Side-chain recognition between a nanobody and a lipoprotein

Target lipoprotein (possibly a single domain of it): MFKKISILIFSLFMFTACSNQNNTQKQASSSNKPKTHYQSKNSQIKSTKPNLKKKYHGLKLMTVPSEFRGTWYRSDAFSKKARKLIITNHLVNESVLYKKVGKFKLDHNSTKQNKEYAGNISLGKYLQKNGQSWLRVTDILGPVDLVYITGNFKGHECLYLAYSSGDIHSAIFKDAKTAVKYRKYDFSKVNN

Starting nanobody: EVQLVESGGGLVQPGGSLRLSCAASGFPFRVHTMGWFRQAPGQEREFVALITRFSGSTDYEDSAKGRFTISRDNAKNTVYLQMNSLKPEDTGVYFCAASGFYFLLRDLIAYWGQGTQVTVSS

The site combined a sheet surface with neighbouring loops. In the starting model, CDR3 lay against target strand residues R74, L85, V144 and L146, while CDR2 reached target N120 and D139. The nanobody framework helped surround target F78 and formed salt bridges with target K81, R83 and K184.

All structures and binding effects came from computational prediction, and none was measured. Numbering is sequential along each chain, and residues belong to the nanobody unless labelled as the target's.

1. P28D and G100D put acids at a CDR1 position with no stable contact and a CDR3 glycine that grazed target D139, P143 and V144. The mutant scored below the starting design. It could not be placed reliably, so repulsion between D100 and target D139 is only a possible cause.

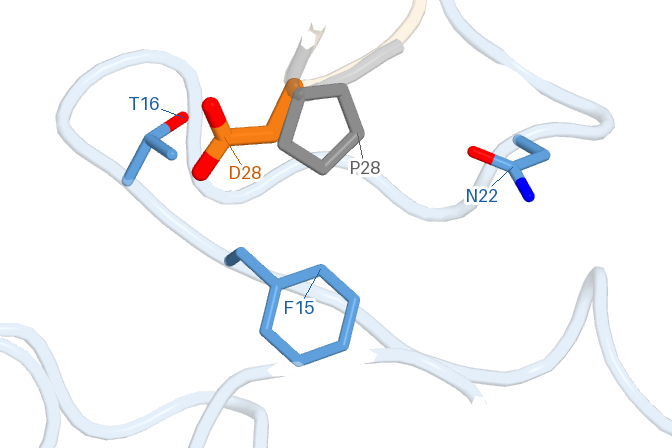
P28D overlaid on the earlier pose near target F15, T16 and N22, with the old side chain gray, the new one orange and target residues blue. Each close-up shows one of several predicted models, with close polar atoms joined by dashes; only those that persist from model to model count as bonds in the text.

2. Y102A and F103L removed two aromatic rings from CDR3. Y102 had rested on target N93, E94 and N120, hydrogen-bonding to the last, and F103 on target R74 and L85. The pair brought a predicted gain and was carried forward. L103 kept both partners, whereas A102 only brushed target N93. In the shifted pose, H32 left target P143, but F54 gained target L141, R106 gained target A77, and D107 made a backbone hydrogen bond with target Y163. Less bulk may have let the loops settle better.

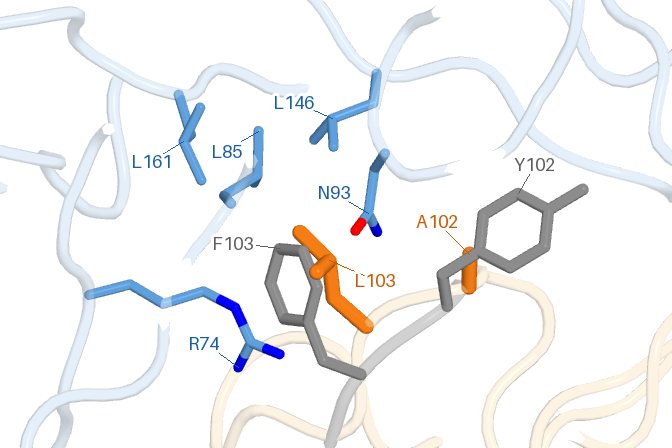
Y102A and F103L, overlaid in the mutant's pose, near target R74, L85 and N93.

3. R30G removed a CDR1 arginine with no regular partner, and Y111L replaced a CDR3 tyrosine that skimmed target F13. Binding was predicted to be weaker than for the best design so far. Neither new residue held a contact, and as the pose moved, V31 lost target G142 and R106 lost target A77. The cost was perhaps indirect, through loop shape.

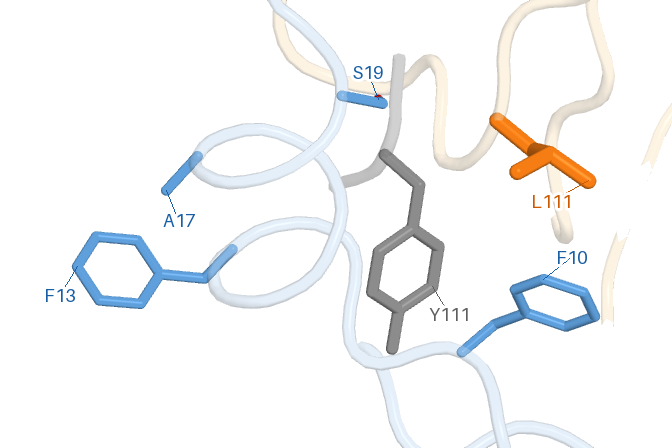
Y111L near target F10 and F13.

4. G100S, R106E and A110S all fell in CDR3. G100 had bordered target D139, P143 and V144, and A110 had touched target F10. R106 had lain against target A77 and F78, with a backbone hydrogen bond to target D76. The combination was expected to hurt. S100 grazed target V144, and S110 was disengaged. E106 kept the hydrogen bond and target F78 but pressed against target D76, a plausibly unfavorable meeting of acids.

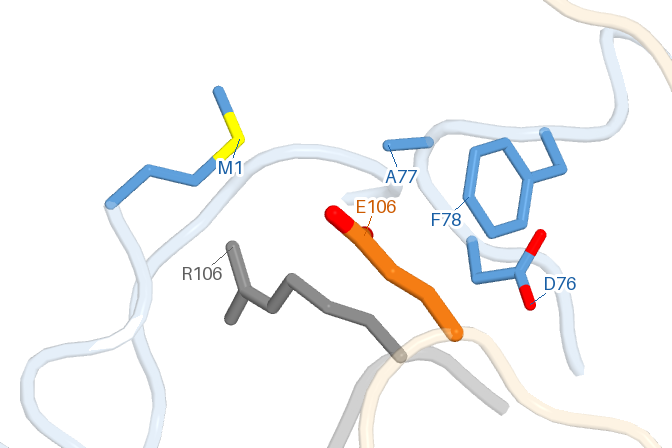
R106E beside target D76, A77 and F78.

5. R53L and S55M in CDR2 were combined with Y111H. R53 had formed a salt bridge with target D139, S55 had skirted target K46 to T48 and E94, and Y111 had skimmed target F13. A predicted loss followed. The nanobody adopted a different pose in which the new residues made faint contact at most. Leucine cannot pair with an acid, so the missing salt bridge probably contributed.

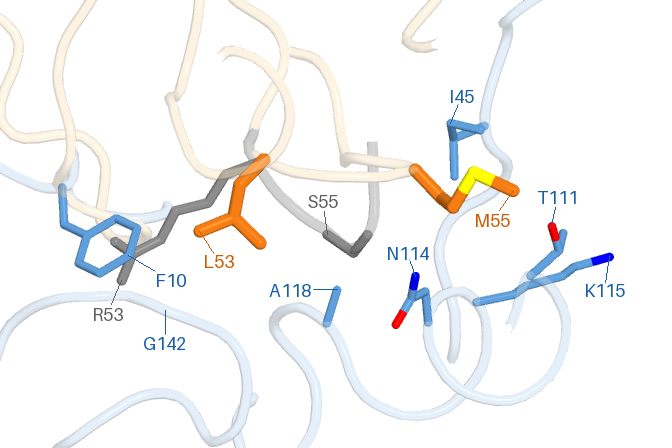
R53L and S55M, overlaid in the mutant's pose, near target I45, N114 and G142.

6. G56L, L105I and A110G altered a CDR2 glycine in slight contact with target I45 and two CDR3 residues resting on target D76 and F10, respectively. This mutant scored below the best design so far. L56 reached target T48 and N120, and I105 added target R74, while G110 lost its partner. These contacts do not readily explain the result.

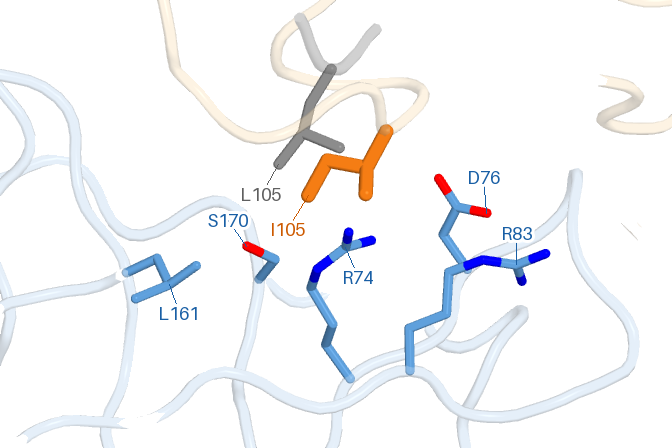
L105I among target R74, D76 and R83.

7. V31L in CDR1 accompanied I51L and G56Y in CDR2. V31 had sat against target L141 and G142, while I51 and G56 had just reached target I45. The mutant was predicted to bind more tightly and became the best design so far. Y56 lay against target I45, and neighbouring S55 gained a main-chain hydrogen bond with target T48 and contact with target N120. Because L31 and L51 made less contact than their predecessors, the tyrosine is a plausible contributor, although it was not introduced alone.

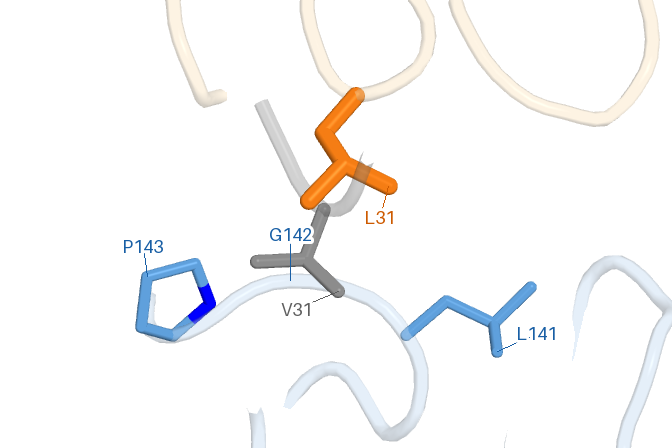
V31L beside target L141, G142 and P143.

8. Y56L exchanged the ring on target I45, and L108Q replaced a CDR3 leucine lying against target H169. The predicted loss was large, and no dependable pose emerged. Giving up an aromatic face and making a nonpolar contact polar could each have mattered.

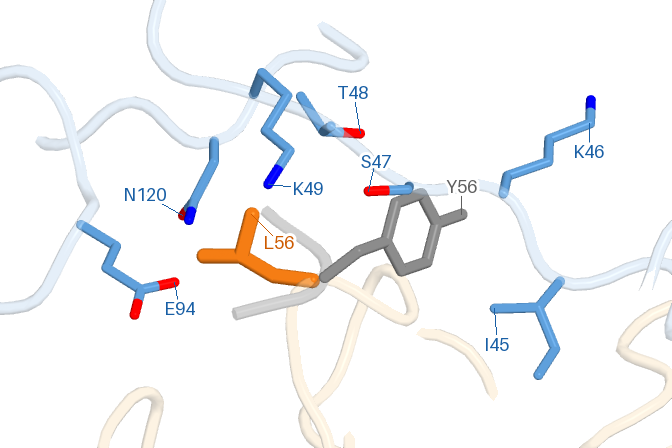
Y56L near target I45, T48 and N120.

9. G100W, L103S and Y111M redistributed bulk within CDR3. G100 had bordered target D139 and V144, L103 had covered target R74 and L85, and Y111 had brushed target F10. The mutant scored far below the best design so far. In a different pose, W100 met target V144 and M111 met target Q25, but S103 merely grazed target N93. Crowding at 100 and lost hydrophobic cover at 103 are both credible causes.

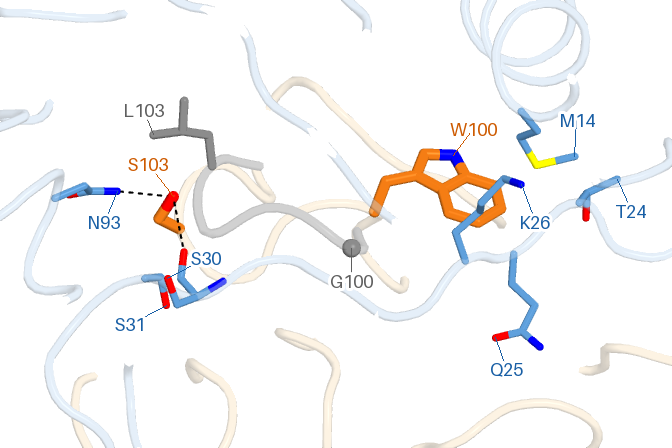
G100W and L103S with target M14, Q25 and N93.

10. G100F and Y111L again changed the glycine near target D139 and V144 and the tyrosine near target F10. Together they were expected to hurt greatly. F100 lay on target P143 and V144, and L111 had no lasting partner. Meanwhile, F54 left target D139, and S55 lost its hydrogen bonds to target T48 and E94. The added ring may have levered CDR2 out of position.

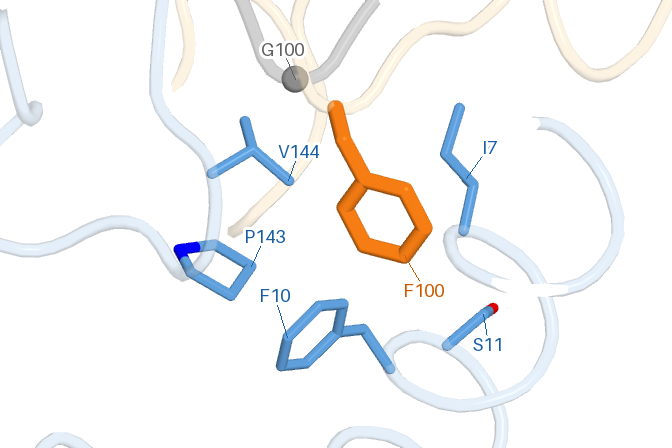
G100F beside target P143 and V144.

11. L31D changed a leucine at the edge of target L141, and D107F changed a CDR3 aspartate with a backbone hydrogen bond to target Y163. Much weaker binding was predicted. D31 stayed peripheral, while F107 kept the bond and added target F15. However, F54 lost target N120 and D139, and S55 lost its bond to target T48, suggesting that the new contact could not offset a disturbed CDR2.

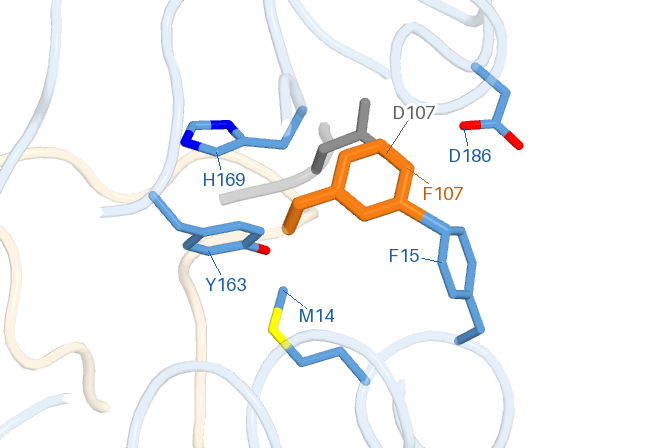
D107F near target F15, Y163 and H169.

12. Y56S and F101I removed the rings resting on target I45 and on target V144 and L146, respectively. The result was a large predicted loss. In a different pose, S56 only skimmed target T48 and E94, and I101 retained target V144 alone. The smaller side chains probably covered these nonpolar patches less well.

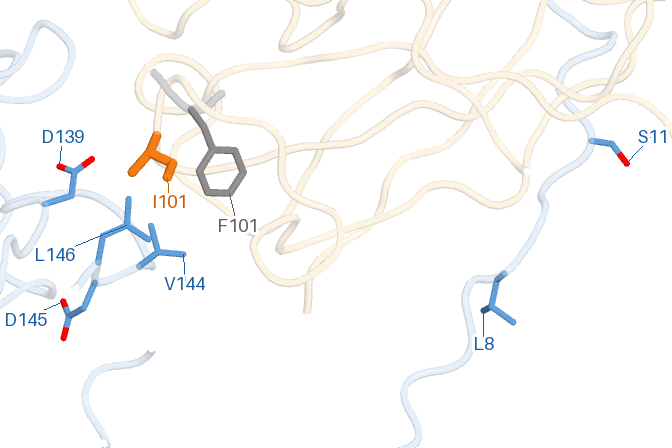
F101I near target V144 and L146.

13. Y56L, G100S and F101P changed the same two aromatic residues, along with the glycine bordering target D139 and V144. This combination scored far below the best design so far, and its placement was too uncertain to assign contacts. Proline next to a lost glycine may have distorted CDR3, besides removing a ring.

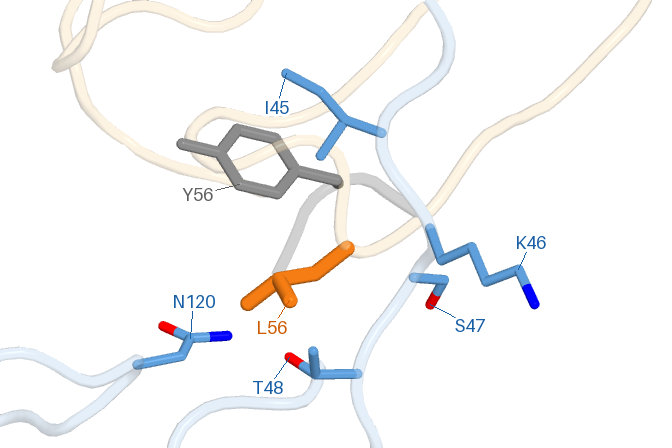
Y56L overlaid on the earlier pose near target I45, T48 and N120.

14. A102N and L103Y enlarged the alanine near target N93 and the leucine on target R74 and L85. The mutant was predicted to bind far more weakly. N102 brushed target N93 and N120, and Y103 added target N93 to the leucine's partners. Yet F54 lost target D139, and S55 lost target T48 and N120. As in mutant 2, bulk here appeared to influence how CDR2 was seated.

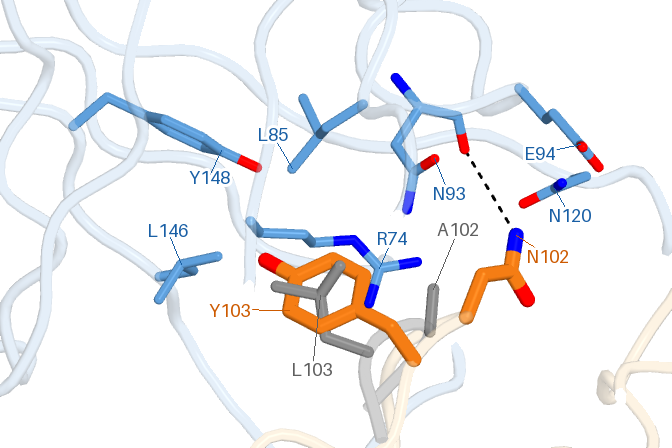
A102N and L103Y among target R74, L85, N93 and N120.

15. S55G, Y56L and A110K were introduced together. S55 had hydrogen-bonded with target S47, T48 and E94 and touched target N120, Y56 had covered target I45, and A110 no longer had a stable partner. The mutations were expected to hurt. G55 was disengaged, L56 moved to target G119 and N120, and K110 grazed target I5. Loss of the serine's hydrogen bonds was a likely factor.

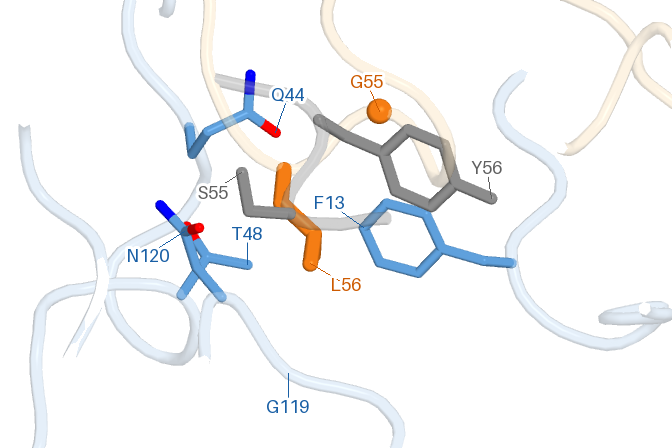
S55G and Y56L, overlaid in the mutant's pose, near target T48, G119 and N120.

The best design overall was mutant 7, carrying V31L, I51L, G56Y, Y102A and F103L. It scored far above the start, and its interface was predicted with moderate confidence.

Final sequence: EVQLVESGGGLVQPGGSLRLSCAASGFPFRLHTMGWFRQAPGQEREFVALLTRFSYSTDYEDSAKGRFTISRDNAKNTVYLQMNSLKPEDTGVYFCAASGFALLLRDLIAYWGQGTQVTVSS

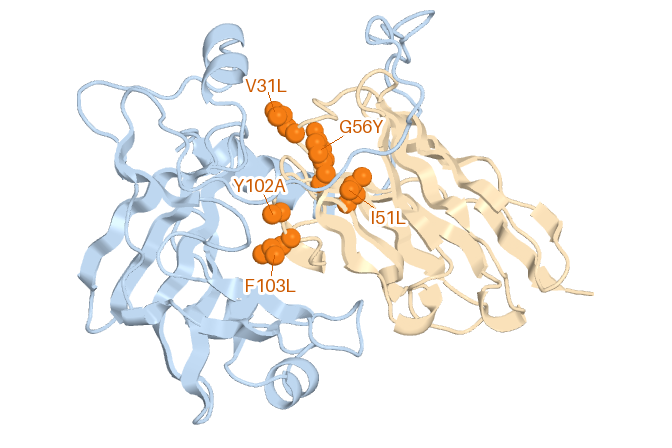
The final complex, with the target pale blue, the nanobody pale orange and side chains that differ from the start as orange spheres.

For this target, the predictions favor nonpolar cover by CDR3: an aromatic F101 over target V144 and L146, and a medium-sized L103 over target R74 and L85, with small residues at 100 and 102. In CDR2 they favor a positive R53 opposite target D139, an aromatic F54 against target N120, D139 and L141, a hydrogen-bonding S55, and an aromatic Y56 on target I45.

The final model also enclosed target F78 with F37, R45, F47, R106, I109 and W112, and set L108 on target H169. The acids E44, D59 and D62 paired with target K184, R83 and K81, respectively, although these three positions were never varied.

The predictions disfavor replacing G100, enlarging 102 and 103 together, placing an acid at 106, or removing the rings at 56 and 101. Since mutations always came in groups, these preferences are inferences. More broadly, they favor keeping CDR2 and CDR3 seated together, because new CDR3 contacts repeatedly accompanied a predicted loss when CDR2 contacts gave way.